Antibody substitutions against ribosomal protein L29

The starting design is an antibody Fv modelled against the largely helical 50S ribosomal protein L29 from Beijerinckiaceae.

Target: MTPEHEFIEDLIEIRSKLKKQLGLIEAGKMGTGGAVAASASEATKARLKRLIEDFNDLLKENASADRT

Starting design: VH: QVQLVQSGAEVKKPGASVKVSCKASGYTFDFSITHWVRQAPGQGLEWMGTILVILDYTNYAQKFQGRVSMTRDTSTSTVYMELSSLRYEDTAVYYCARFDFSLEGDEYYYLDEEFYYWGQGTLVTVSS VL: QSVLTQPASVSGSPGQSITISCTGTSSDVFNKNRVSWYQQHPGKAPKLMIYEGKERASGVSSRFSGSKSGNTASLTISGLQAEDEADYYCFSESLIKPSVFGGGTKLTVL

The two are predicted to dock like this:
């Protein structure tokens, strides 16, 4: 396995974890606390969505370079 | 509680290189990024680059491309910034700024607020 | 390339409210990046005040609020106090695209 394949596999794994966390928060299964946490929960969701988008962009860049 | 401690002040001659360390102590993290930011005397903040530690992925400001290198040592929770071919205008305070959150497996987790920490700054003086 | 424009200075009297603007040159880049605000007193490291455009960092007074619309982020400080006199920077952060600080705004409390 080449270093590029290992990097791409790591990207996919981390993105999967980020998506899982976001899904749990959106479904109400991963709490951020009470009323004070409601504001933090929105910020946390926004942060996760941005990170997932960044990982999508990294995968797109590396898929174009790899062709495989 | 995380604390970022940077290496001490340095005096360098033009053309030399400097390597500044930034060590996190206390709670360690699964996911983190570190920005390196500098501030010349009397000037504003200038972003130099970012390292995404978990992937050893770096993104440098175009101004520093070719002169800056950001690396990590995960066993000591330390990141490094090395700036080469130093010039007088590189005299500045250099900061590491880090944010983290936990990536956890199959347990319920609270995603706390992002931990934004700044190191104390490292003065690098470039002089003859 | 993304550039963040801030006024060089703003001033206000104790008890007043002031707003510091931060305007990007491209809405696509600005909207895709997280936006934060930092306060810096002379000789000290910057302190995070606002993240994600509007969220107060832990321990930051409710007198500080942030908003973002289109290409513009705003930091509003109500009930101005002497200790609010500092430099303020907006920061547009990305993992894979350039991040950038605004030029900074010096707040004077008269």
């Amino acid at each position: 396995m080449t270093p590029e394949h290992e990097f791409i596999e790591d990207l996919i794994e981390i993105r999967s974890k980020l998506k899982k966390q976001l899904g749990l928060i959106e479904a109400g299964k991963m709490g951020t606390g009470g009323a004070v946490a409601a504001s933090a929960s929105e910020a946390t969701k926004a942060r996760l969505k941005r990170l997932i988008e960044d990982f999508n962009d990294l995968l797109k860049e590396n898929a174009s370079a790899d062709r495989t | 509680q995380v604390q970022l401690v940077q290496s001490g002040a340095e005096v360098k001659k033009p053309g030399a290189s400097v390597k500044v360390s930034c060590k996190a102590s206390g709670y360690t993290f699964d996911f983190s990024i570190t920005h390196w930011v500098r501030q010349a005397p009397g000037q504003g903040l200038e972003w130099m680059g970012t390292i995404l530690v978990i992937l050893d992925y770096t993104n440098y400001a175009q101004k520093f491309q070719g002169r800056v290198s950001m690396t990590r040592d995960t066993s000591t929770s330390t990141v490094y910034m090395e700036l080469s071919s130093l010039r007088y205008e590189d005299t500045a305070v250099y900061y590491c700024a880090r944010f983290d959150f936990s990536l956890e497996g199959d347990e319920y987790y609270y995603l706390d607020e992002e931990f934004y920490y700044w190191g104390q700054g490292t003065l690098v003086t470039v002089s003859s | 390339q993304s550039v963040l424009t801030q006024p060089a200075s703003v001033s206000g009297s104790p008890g007043q409210s002031i707003t510091i603007s931060c305007t990007g040159t491209s809405s696509d880049v600005f909207n895709k990046n997280r936006v934060s605000w930092y306060q810096q007193h002379p000789g000290k490291a910057p302190k995070l005040m606002i993240y994600e455009g509007k969220e107060r960092a832990s321990g930051v007074s409710s007198r500080f609020s942030g908003s973002k619309s289109g290409n513009t982020a705003s930091l509003t400080i109500s009930g101005l106090q002497a200790e609010d006199e500092a430099d303020y920077y907006c920061f547009s952060e990305s993992l894979i695209k350039p991040s950038v600080f605004g030029g900074g705004t010096k707040l004077t409390v008269l």

Numbering runs sequentially along each chain. Antibody residues carry a VH or VL label, and unlabelled residues belong to the target. CDR-H2 covers a hydrophobic patch that includes Phe7, Leu11, Ile14, Phe55 and Leu58, while CDR-H3 reaches Thr32, Arg47, Leu48 and Leu51. VL follows the helix from Ser39 to Leu58.

The structures, and the binding outcomes drawn from them, are computed rather than measured. Each step alters the template, meaning the best design so far.

Step 1. Problem: How does VH L55A/F101K with VL S94R fare? Solution: It ranks far worse. In the template, VH Leu55 lies against Phe7, Asp10, Leu11, Ile14 and Phe55, VH Phe101 meets Leu51, and VL Ser94 grazes Asp54. The variant cannot be placed reliably, so its contacts are unknown. Removing hydrophobic bulk while adding positive charge may be responsible, but no substitution can be singled out.

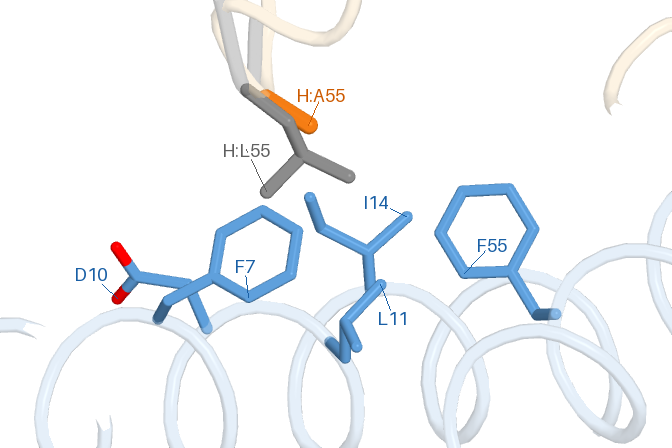
VH L55A laid onto the earlier pose by Phe7, Asp10, Leu11, Ile14 and Phe55, with the old side chain gray, the new one orange and target residues blue. Here and below, any dashes link polar atoms that lie close in one sampled model; the text counts only contacts that most of the models share.

Step 2. Problem: What does VH F31L do in CDR-H1? Solution: It is predicted to be tolerated, without gain, and the template stays. VH Phe31 only brushes Phe55, and leucine brushes Leu51 and Phe55. Both hydrophobic side chains are marginal contacts in this pose, which may explain the indifference.

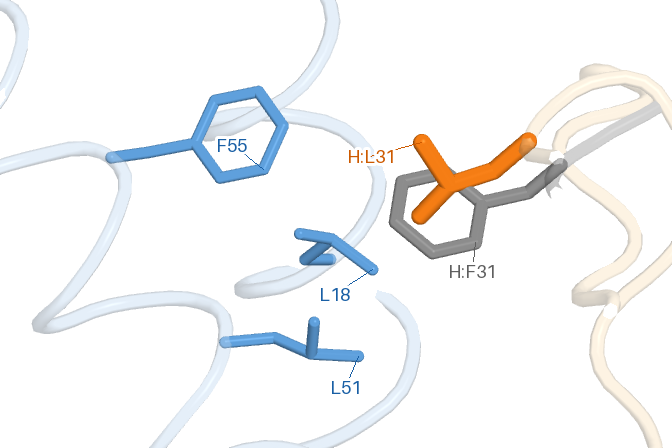
VH F31L near Leu18, Leu51 and Phe55.

Step 3. Problem: What follows from VH D106K/Y109F with VL R34Y? Solution: Computed binding holds level, so nothing is kept. VH position 106 has no steady contact with either charge. VH Phe109, unlike the tyrosine, reaches Lys17 and Leu18, and its backbone hydrogen-bonds to Gln21. VL Tyr34 removes a like-charge pairing with Arg47, bonds to that residue's backbone and lies against Arg47 and Arg50. These contacts do not explain the lack of gain.

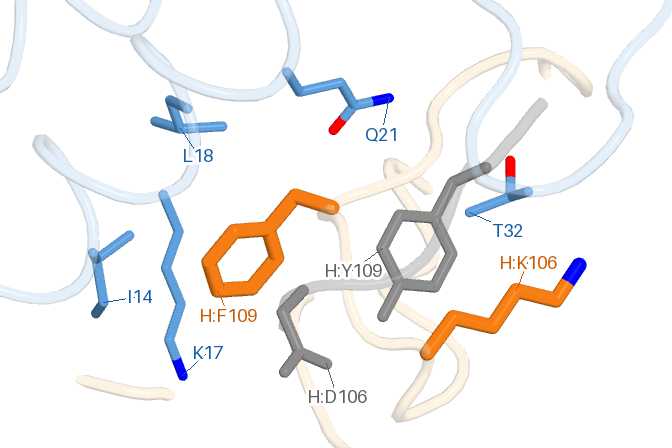
VH Y109F/D106K near Ile14, Lys17, Leu18, Gln21 and Thr32, with the old binder laid onto the new pose.

Step 4. Problem: How does VL N33K/Y51F/L95G compare? Solution: It underperforms in silico and is dropped. VL position 33 skims Arg50 before and after, and framework VL Phe51 sits closer to Ala43 than tyrosine does. In CDR-L3, VL Leu95 rests on Leu51 and Asp54, whereas glycine scarcely reaches Asp54. VH Leu55 also loses Phe55. The missing leucine side chain is a plausible cause, though it is not tested alone.

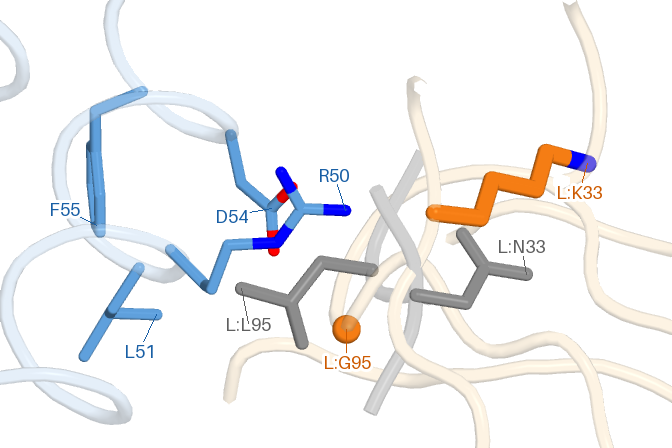
VL L95G/N33K near Arg50, Leu51, Asp54 and Phe55.

Step 5. Problem: What is the effect of VL E55F in CDR-L2? Solution: Computed binding goes up, and this becomes the template. VL Glu55 hydrogen-bonds to Ser39 and touches Ala43. Phenylalanine gives up that bond and spreads over Glu42, Ala43 and Ala46. The small alanines probably leave room for a ring, and removing a negative charge near Glu42 may help. Elsewhere, VL Arg34 gains a salt bridge to Asp54, and VH Phe115 settles on Arg47.

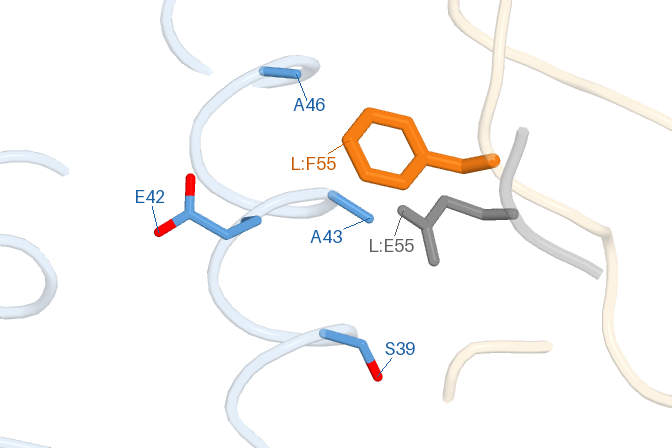
VL E55F near Ser39, Glu42, Ala43 and Ala46.

Step 6. Problem: Where does VH F115Q rank? Solution: It ties, roughly, with the template, which stays. Glutamine loses the ring's contact with Arg47, but VH Phe99 takes up that residue and VH Glu104 forms a salt bridge with Lys17. CDR-H3 seems able to compensate.

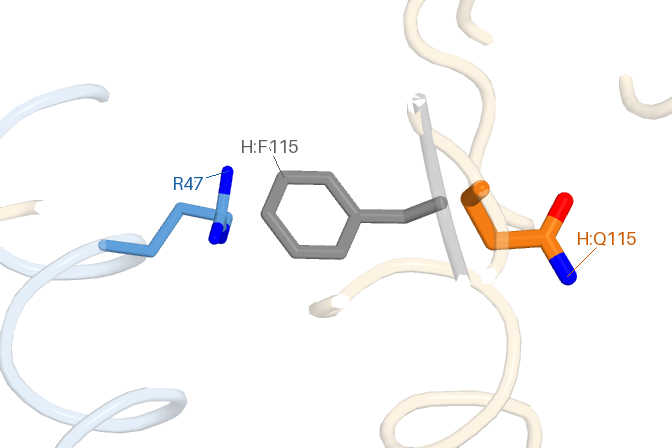
VH F115Q near Arg47.

Step 7. Problem: What happens with VH F99W? Solution: The substitution is computed to be neutral and is not adopted. VH Phe99 has no steady contact in the current template, while the larger tryptophan reaches Arg47 and Leu51. That added contact is evidently not enough by itself.

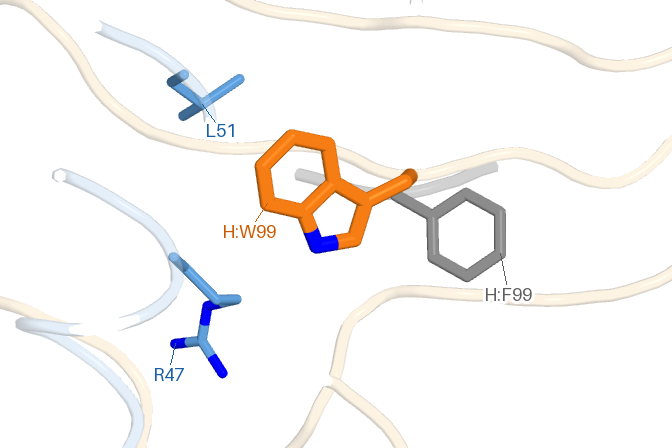
VH F99W near Arg47 and Leu51.

Step 8. Problem: How does VH F99W fare alongside VL K32Y/I96S? Solution: The combination is predicted to be advantageous and becomes the template. VH Trp99 now lies on Arg50 and Leu51. VL Tyr32 forfeits the lysine's salt bridge to Asp57, and VL Ser96 keeps the isoleucine's contact with Leu58. VL Arg34 gains a salt bridge to Glu53, though it also nears the like charge of Arg50. Given step 7, the gain presumably needs at least one VL substitution, perhaps to let the loops settle differently.

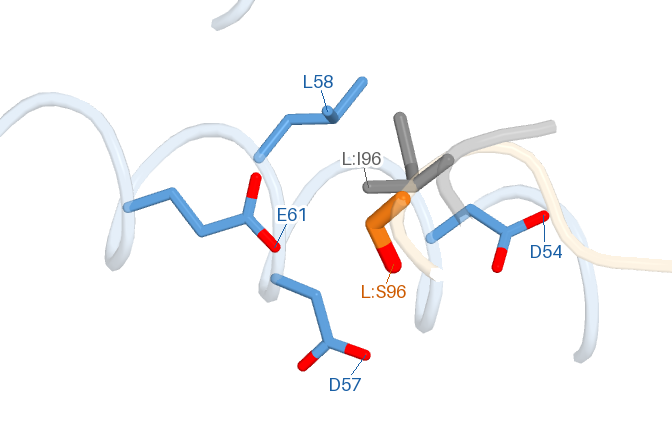
VL I96S near Asp54, Asp57, Leu58 and Glu61.

Step 9. Problem: What does VH L55V/F101S/S102L do? Solution: It ranks about the same, leaving the template in place. VH Val55 keeps Phe7 and Asp10 but loses Leu11 and Ile14, and VH Ser101 lets go of Leu51. VH Leu102 trades serine's faint contact with Gln21 for faint ones with Ile14, Leu18 and Leu51, perhaps offsetting the losses. In this setting, neither VH Leu55 nor VH Phe101 is indispensable.

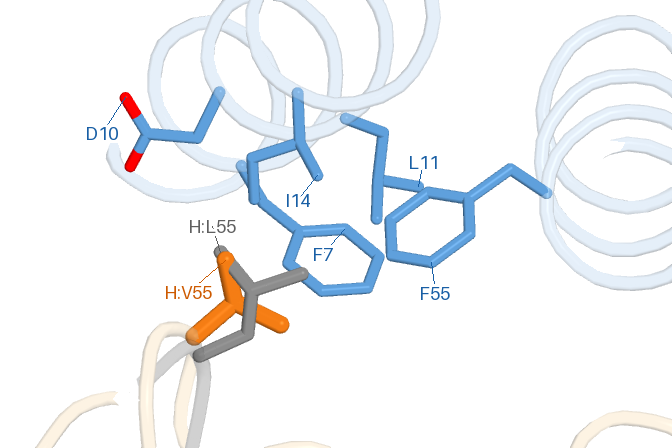
VH L55V near Phe7, Asp10, Leu11, Ile14 and Phe55.

Step 10. Problem: How does VH L103F with VL R34L/S96Y compare? Solution: It is computed to be unfavorable and is set aside. VH Phe103 presses on Ile14, Lys17 and Leu18, where leucine only skims the last two. VL Tyr96 extends beyond Leu58 to Asp57 and hydrogen-bonds to Glu61. VL Leu34, however, loses the arginine's contact with Arg50 and its salt bridges to Glu53 and Asp54. That loss may outweigh the added packing, although the effects are not separated.

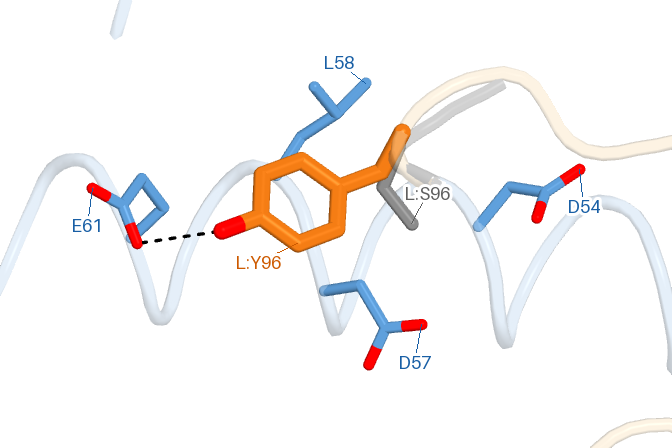
VL S96Y near Asp54, Asp57, Leu58 and Glu61.

Step 11. Problem: What comes of VH Y109P with VL N31D/E52W? Solution: Computed binding barely moves, and the template stands. VH Pro109 loses the tyrosine's contact with Met30. VL Asp31 replaces a hydrogen bond to Glu53 with a like-charge pairing. VL Trp52 still lies on Arg47 and Arg50, but lacks the glutamate's salt bridge to Arg50 and contact with Ala46. New packing of VH Phe31 on Ile14, Leu51 and Phe55 may balance these losses.

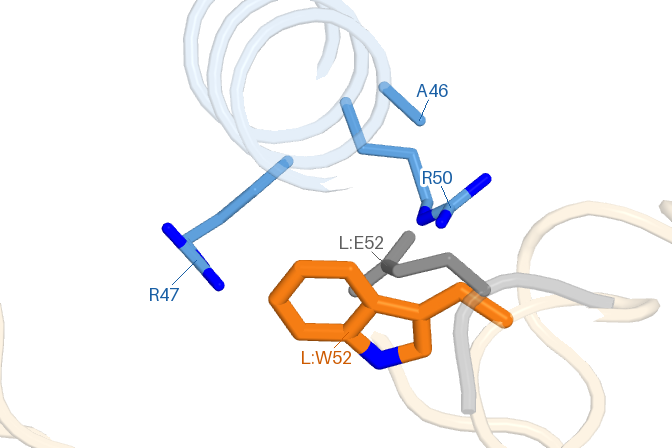
VL E52W near Ala46, Arg47 and Arg50.

Step 12. Problem: What is the result of VH E104D/Y108P/D112E in CDR-H3? Solution: It outperforms the template in silico and replaces it. VH Tyr108 contacts Met30, whereas proline nestles among Leu24, Ile25, Lys29, Met30 and Gly31, where a target helix gives way to a loop. VH Asp104 newly grazes Gln21, and VH position 112 remains without steady contact. VH Phe31 gains Ile14, Leu51 and Phe55, while VH Phe101 leaves Leu51. The compact, rigid proline is a likely contributor, but is not isolated.

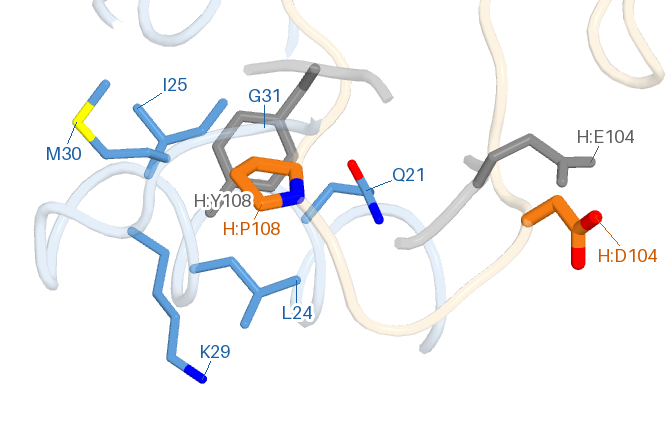
VH Y108P/E104D near Gln21, Leu24, Ile25, Lys29, Met30 and Gly31, with the old binder laid onto the new pose.

Step 13. Problem: How does VH S102D with VL S94N/K97R fare? Solution: The set is predicted to be tolerated but no better, and is not kept. VH position 102 brushes Gln21 either way. VL Asn94 loses serine's slight contact with Asp54, and VL Arg97 does not retain the lysine's salt bridge to Asp57. CDR-L3 also loses hydrogen bonds to Asp54, possibly offset by a new salt bridge from VH Asp104 to Lys17.

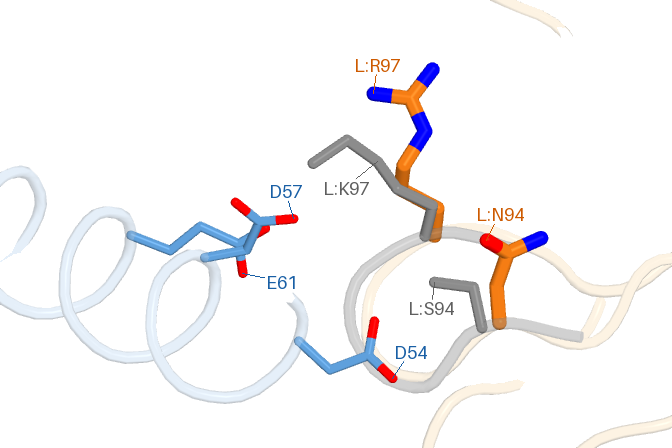
VL K97R/S94N near Asp54, Asp57 and Glu61.

Step 14. Problem: What does VL L95I change? Solution: The ranking is essentially unchanged, as is the template. Both isomers rest on Leu51 and Asp54 and hydrogen-bond to Asp54 through the backbone. Read with step 4, this suggests that hydrophobic bulk matters more here than branching.

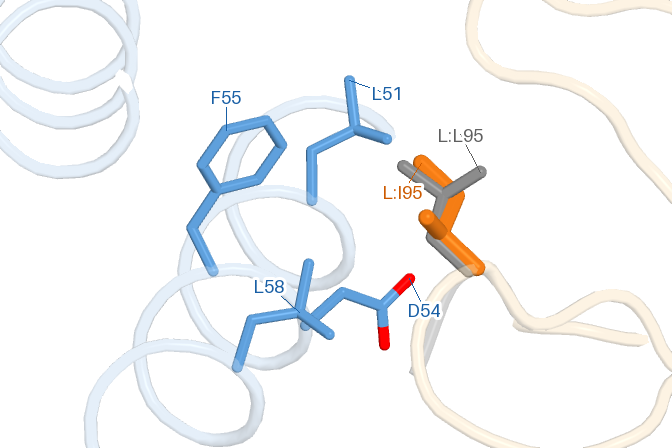
VL L95I near Leu51, Asp54, Phe55 and Leu58.

Step 15. Problem: What follows from VH Y116D with VL R34H/E93Y? Solution: It is predicted to be damaging and is discarded. VH Asp116 loses the tyrosine's light contact with Arg47 and Arg50. VL His34 hydrogen-bonds to Arg50 and Glu53 but lacks the arginine's salt bridges to Glu53 and Asp54. VL Tyr93 swaps a salt bridge to Arg50 for packing and hydrogen bonds at Arg50 and Asp54. The pose shifts, and VH Phe31 leaves its hydrophobic patch. Hydrogen bonds may be poor replacements for these charge pairs, though no single cause is established.

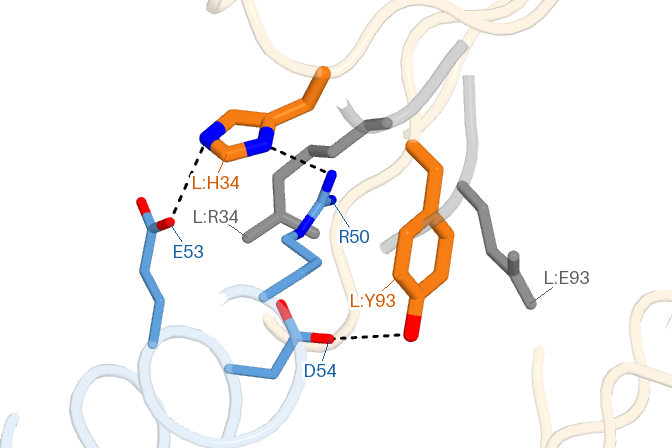
VL R34H/E93Y near Arg50, Glu53 and Asp54.

The best design comes from step 12 and carries VH F99W/E104D/Y108P/D112E and VL K32Y/E55F/I96S. It ranks far better than the start, with a confidently predicted interface.

Final design: VH: QVQLVQSGAEVKKPGASVKVSCKASGYTFDFSITHWVRQAPGQGLEWMGTILVILDYTNYAQKFQGRVSMTRDTSTSTVYMELSSLRYEDTAVYYCARWDFSLDGDEPYYLEEEFYYWGQGTLVTVSS VL: QSVLTQPASVSGSPGQSITISCTGTSSDVFNYNRVSWYQQHPGKAPKLMIYEGKFRASGVSSRFSGSKSGNTASLTISGLQAEDEADYYCFSESLSKPSVFGGGTKLTVL

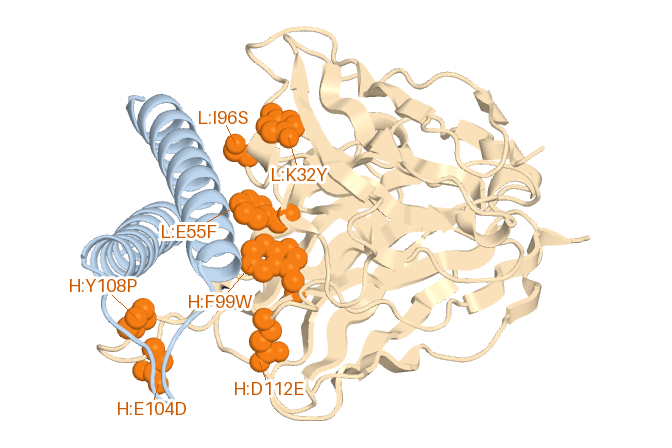
The final complex, with the target pale blue, the binder pale orange and side chains that differ from the start as orange spheres.

The predictions favor hydrophobic cover over Phe7, Ile14, Leu51, Phe55 and Leu58, supplied by VH Phe31, CDR-H2, VH Trp99 and a leucine or isoleucine at VL position 95. They also favor an aromatic ring at VL position 55 beside Ala43, the only gain traced to a single substitution. The VH set that places a proline against Leu24, Ile25 and the following loop is favored too, as is the combination that includes a small serine at VL position 96.

The charged stretch of helix appears to want complementary partners: VL Arg34 for Glu53 and Asp54, and VL Glu52 and VL Glu93 for Arg50, although VL Glu52 can be replaced. Changes to avoid, each seen only in combination, are glycine at VL position 95, leucine or histidine at VL position 34, and VH L55A/F101K with VL S94R. Extra contacts alone do not reliably raise predicted binding.